# Designing a minibinder against a RelE/ParE family toxin

The target was a bacterial type II toxin-antitoxin system RelE/ParE family toxin.

Target sequence: MDKPFARRIAERINWLAANLDNIRPEPFTGDLAGFYKFRIGDYRIIYEILHDEQVIVIHEIGHRRDIYRRR

Starting binder: QKKKKWAWILLVIEENPDDDTYEIDVLIIYPDGTTSTLEAEYDLKTGKFENVTFEDEKKDKFSDIEKIIKFAIKNYKRLKKLR

All structures and binding effects described here were computed, not measured.

## Design 1: K5P + A7V

With K5P + A7V, predicted affinity decreased from the starting baseline. P5, in a binder loop, only grazed target Q54, as lysine had. V7, in the first strand, kept alanine's backbone hydrogen bonds to target Q54 and I56. These contacts did not explain the loss.

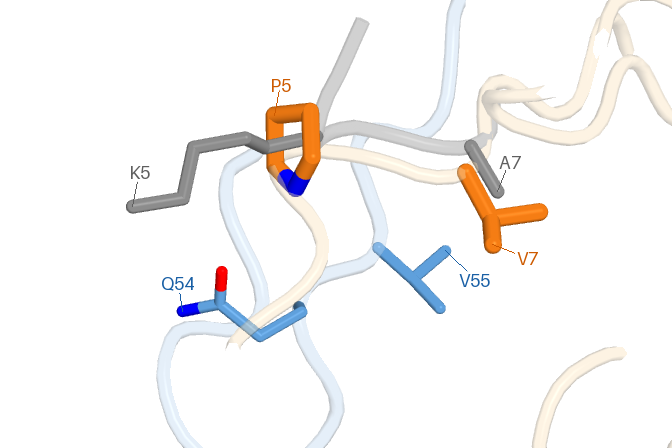
K5P and A7V near target Q54 and V55, with old side chains in gray, new ones in orange and target residues in blue. Here and below, any dashes link polar atoms that lie close in one sampled model; the description keeps to bonds found in a majority of the models.

## Design 2: W8I + D64Q + R83Q

W8I + D64Q + R83Q gave a predicted gain and became the baseline. Strand residue W8 had touched target A10, I13, N14 and I56, hydrogen-bonding to N14. The smaller I8 lay against target I13, N14 and A17, perhaps fitting that helix more snugly. Terminal Q83 replaced a salt bridge to target E60 with a hydrogen bond, while helical position 64 stayed off the interface. No mutation could be credited alone.

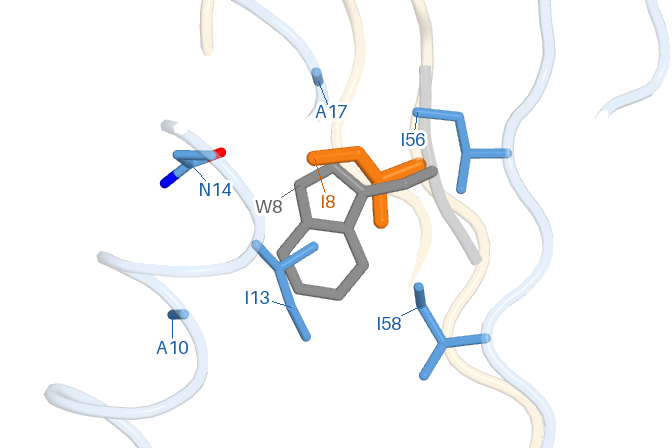
W8I beside target I13, N14, A17 and I56.

## Design 3: K5R + I8S

K5R + I8S underperformed the baseline in silico. Arginine, like lysine, merely brushed target Q54. S8 touched target I56 but gave up I13, N14 and A17, suggesting that a small polar side chain covered this largely nonpolar patch poorly.

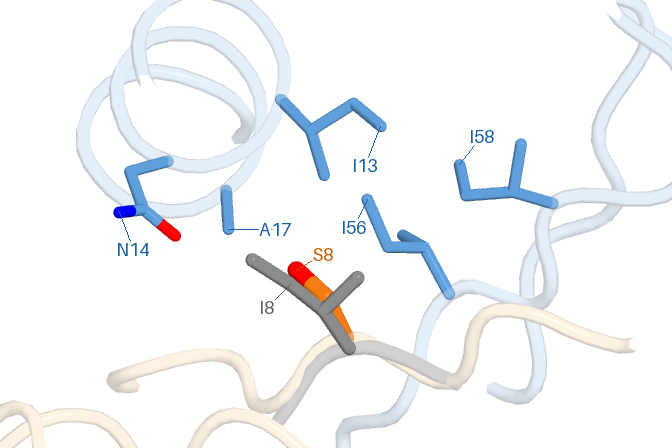
I8S with target I13, N14, A17 and I56.

## Design 4: K4R + L79F + Q83R

K4R + L79F + Q83R produced a large predicted loss. In the binder's helix, L79 had nestled against target F35, I46 and H59. Phenylalanine exchanged H59 for L32 and E60, possibly because its ring needed more room. R83 lost the hydrogen bond to target E60 without recovering the original salt bridge, and R4 gained only a glancing contact with target A18.

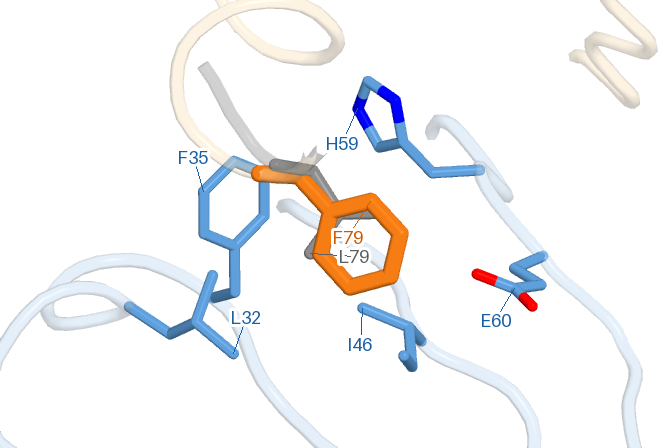
L79F among target L32, F35, I46, H59 and E60.

## Design 5: W6M + I9L + I13L

Predicted affinity fell with W6M + I9L + I13L. Binder W6 had spanned target A17, L20, I49, H51 and Q54 through I56, and hydrogen-bonded to D21. Methionine retained only Q54 through I56, probably lacking the ring's breadth. Binder L9 kept its backbone bonds but left target V55. The binder moved, and its L13 made new backbone bonds to target E60 and G62.

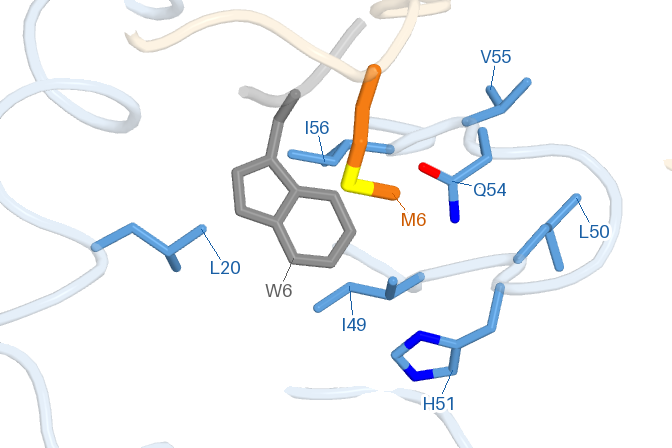
W6M near target L20, I49, H51 and I56.

## Design 6: I8A + Y76F + R78Y

I8A + Y76F + R78Y underperformed badly in silico. In the repositioned binder, A8 left the target's helix and bonded to I56 and I58 through its backbone. R78 had hydrogen-bonded to the backbone of target D31 and A33 and leaned on F35; tyrosine kept only the D31 bond. F76 lost a faint contact with target H59. Both the strand and the helix thus appeared less well anchored.

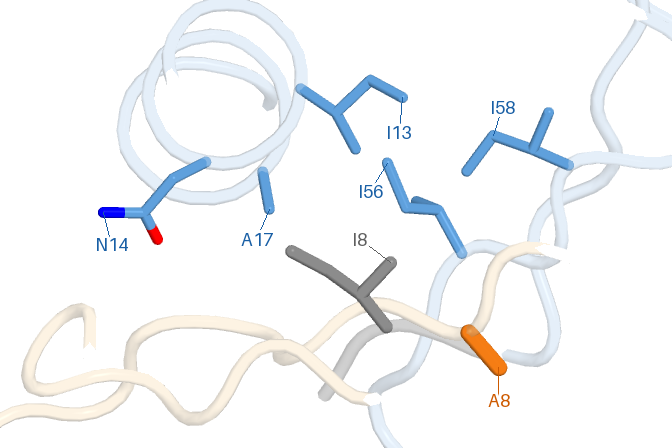
I8A with target I13, A17, I56 and I58.

## Design 7: W6Q + L79I

For W6Q + L79I, predicted affinity decreased sharply. Q6 reached only target Q54 and I56, again suggesting that a flexible chain could not replace a ring here. I79 kept leucine's partners and added target I61, but the binder shifted and its R78 lost the bond to target A33.

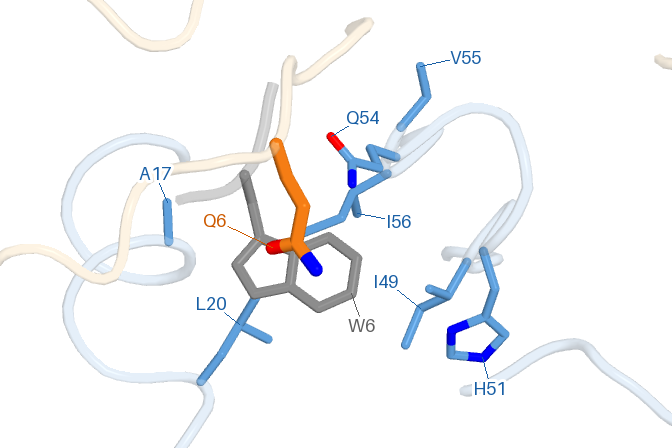
W6Q beside target A17, L20, Q54 and I56.

## Design 8: I8L + L79I + K80R

The outcome of I8L + L79I + K80R was a predicted loss. L8 preserved isoleucine's contacts and added target I56. I79 traded target I46 for E60, which the previously unengaged position 80 now skimmed. Isoleucine branches closer to the backbone than leucine and may have seated the helix differently, since binder F71 also left target L50.

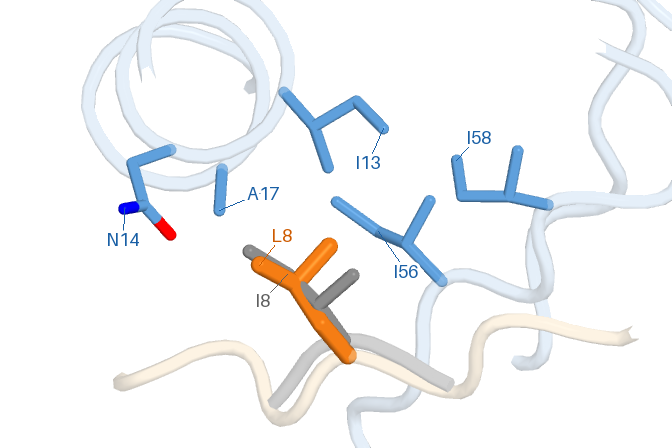
I8L against target I13, N14, A17 and I56.

## Design 9: L10I + I68Q + N75T

L10I + I68Q + N75T brought a steep predicted loss. In the binder's helix, Q68 added target L50 and V55 to its E53 contact, while T75 kept the hydrogen bond to target E48 and added H59. Strand residue I10 moved its side-chain contact from target I58 to V57. The binder's displacement also pulled W6 off target A17, L20 and D21, which may have outweighed the additions.

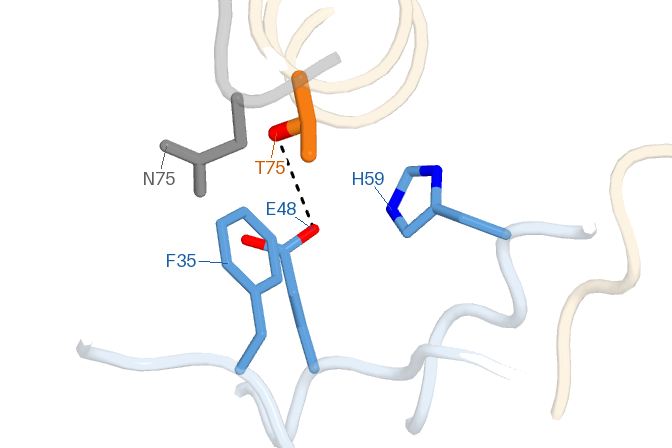
N75T near target F35, E48 and H59.

## Design 10: K5L + I68L + L82F

K5L + I68L + L82F lowered predicted affinity. L5 settled against target Q54 and V55, L68 added V55, and F82 kept leucine's contacts with target D31 and L32. The binder's strand apparently slid along the target: W6 took up backbone bonds to Q54 and I56 and abandoned A17, L20 and D21.

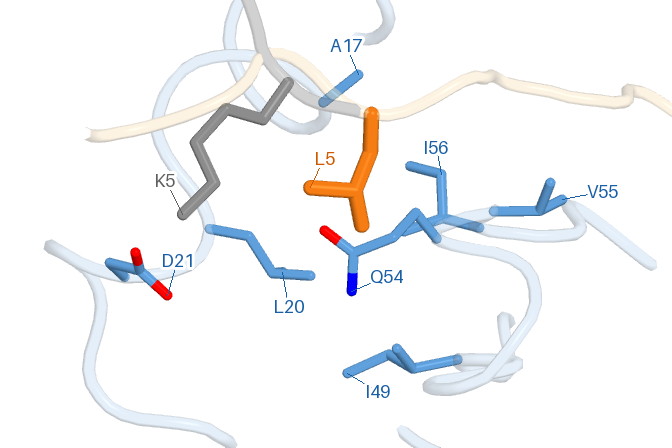
K5L with target L20, Q54, V55 and I56.

## Design 11: I29L + F71L + L82M

I29L + F71L + L82M left predicted affinity essentially unchanged, and the baseline stayed. Position 29, in the second strand, still grazed target N14. L71 still met target L50, and M82 still met D31 and L32. These sites seemed to tolerate other nonpolar side chains.

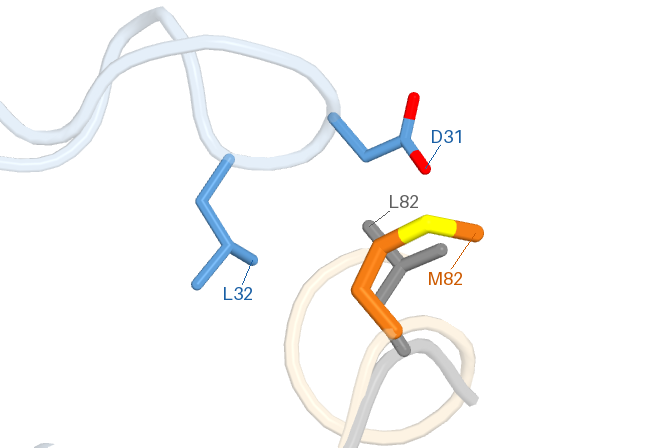
L82M beside target D31 and L32.

## Design 12: L10F + L11Y + Y76V

Predicted affinity dropped heavily with L10F + L11Y + Y76V. F10 added target I13 to its I58 contact. Y11 replaced a backbone bond to target I58 with contacts along V57 through H59 and a hydrogen bond to H59, which position 76 no longer touched. The bulkier strand may have disturbed the binder's helix, where N75 lost its bond to target E48.

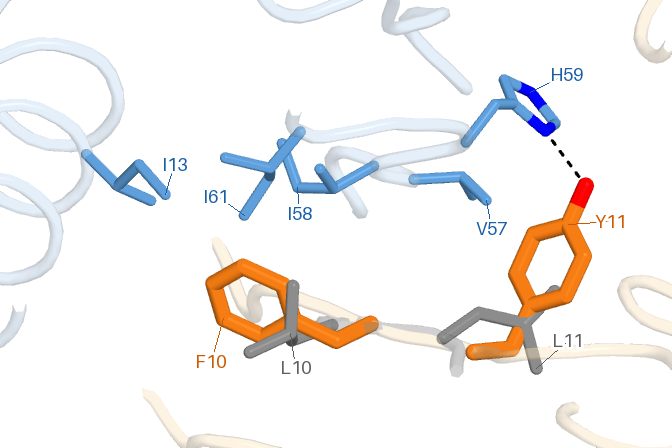
L10F and L11Y near target I13, V57, I58 and H59.

## Design 13: A7D + L79I

In silico, A7D + L79I underperformed the baseline. D7 kept the backbone bonds to target Q54 and I56, although aspartate generally suits strands poorly. I79 again added target I61 as the binder moved, and binder F71 lost target L50. Every design containing L79I had fared worse, but none isolated it.

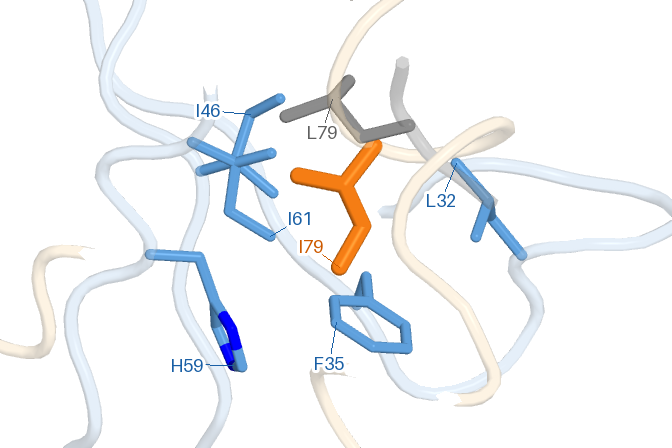
L79I near target F35, I46, H59 and I61, with the old binder superimposed on the new pose.

## Design 14: K5Y + I9Q + Y30F

K5Y + I9Q + Y30F made no appreciable predicted difference and was not retained. The binder shifted and W6 left target A17 and L20, but Y5 took over both and hydrogen-bonded to target H51. This suggested that a neighboring ring could compensate. Q9 lost its backbone bonds and lay against target I13 and I58, while F30 newly brushed target N14.

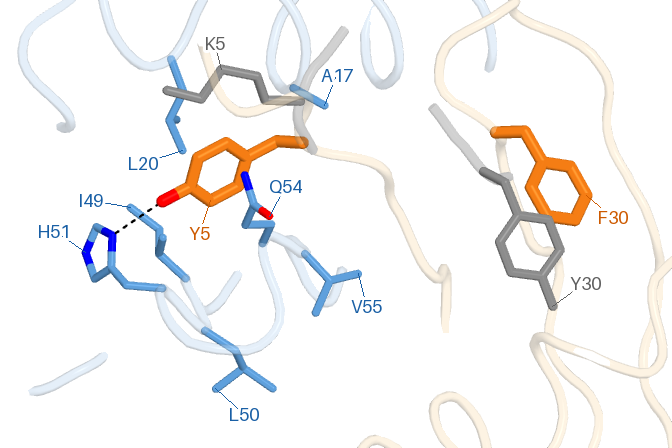
K5Y and Y30F, with target A17, L20, I49 and H51.

## Design 15: A7S + I8N + Y76V

A large predicted loss followed A7S + I8N + Y76V. S7 preserved the backbone bonds, but polar N8 kept only target I13, consistent with a preference for nonpolar bulk there. V76 grazed target I61 instead of H59. The binder also moved, breaking the bond between its W6 and target D21.

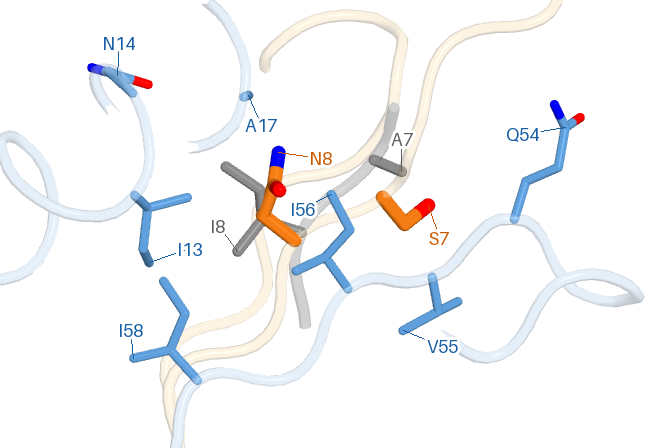
A7S and I8N near target I13, A17, Q54 and I56.

## Design 16: W6Y + F71W

W6Y + F71W increased predicted affinity and became the baseline. Y6 lost target I49 but kept most of tryptophan's contacts, including the D21 hydrogen bond, and added a hydrogen bond to H51 and a backbone bond to A17. W71 stayed against target L50 and hydrogen-bonded to E48, which phenylalanine's ring cannot do. Either polar-bearing ring, or both, could have supplied the gain.

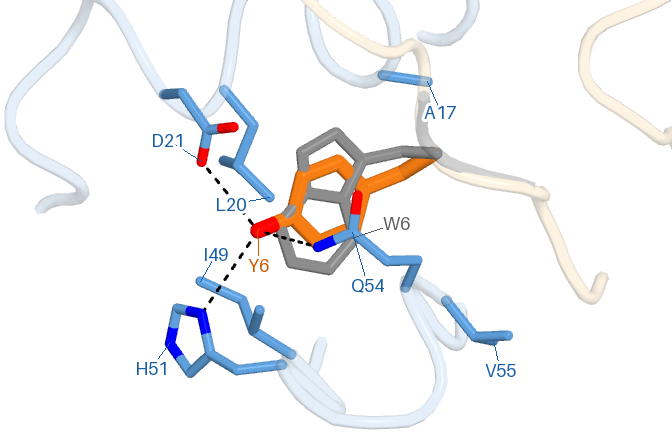
W6Y among target A17, L20, D21 and H51.

## The final design: W6Y + W8I + D64Q + F71W + R83Q

Design 16 was the best overall and outperformed the starting binder in silico, with a confidently predicted interface.

Final binder: QKKKKYAIILLVIEENPDDDTYEIDVLIIYPDGTTSTLEAEYDLKTGKFENVTFEDEKKDKFSQIEKIIKWAIKNYKRLKKLQ

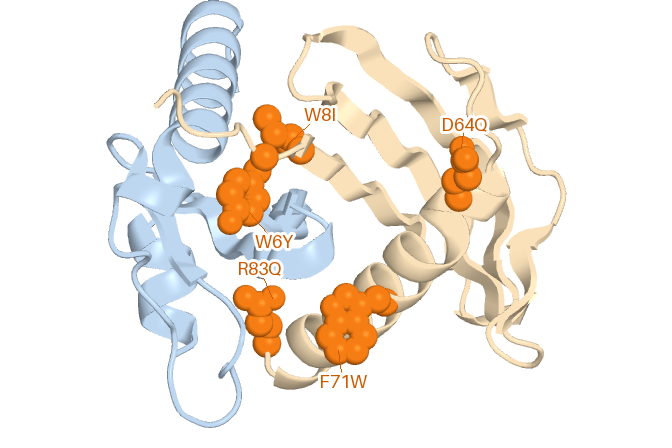
The final complex, with the target in pale blue, the binder in pale orange and side chains changed from the start as orange spheres.

## What the target wants from a binder

The predictions favored a binder strand paired with target Q54, I56 and I58 through the backbone at positions 7 and 9. Beside it, they favored an aromatic ring at position 6, best a tyrosine covering target A17 and L20 and hydrogen-bonding to D21 and H51. Position 8 suited a medium-sized nonpolar side chain, such as isoleucine, against target I13, N14 and A17.

Along the binder's helix, the preferred design placed W71 and N75 within hydrogen-bonding reach of target E48, R78 against the backbone of target D31 and A33, and L79 against target F35, I46 and H59. Nonpolar L82 covered target L32, and terminal Q83 bonded to target E60.

Because mutations came in groups, individual preferences remained inferences. The predictions disfavored designs with nonaromatic residues at binder position 6, small or polar ones at 8, paired rings at 10 and 11, or replacements for L79. Extra contacts elsewhere generally failed to compensate when the aromatic anchor or the helix was dislodged.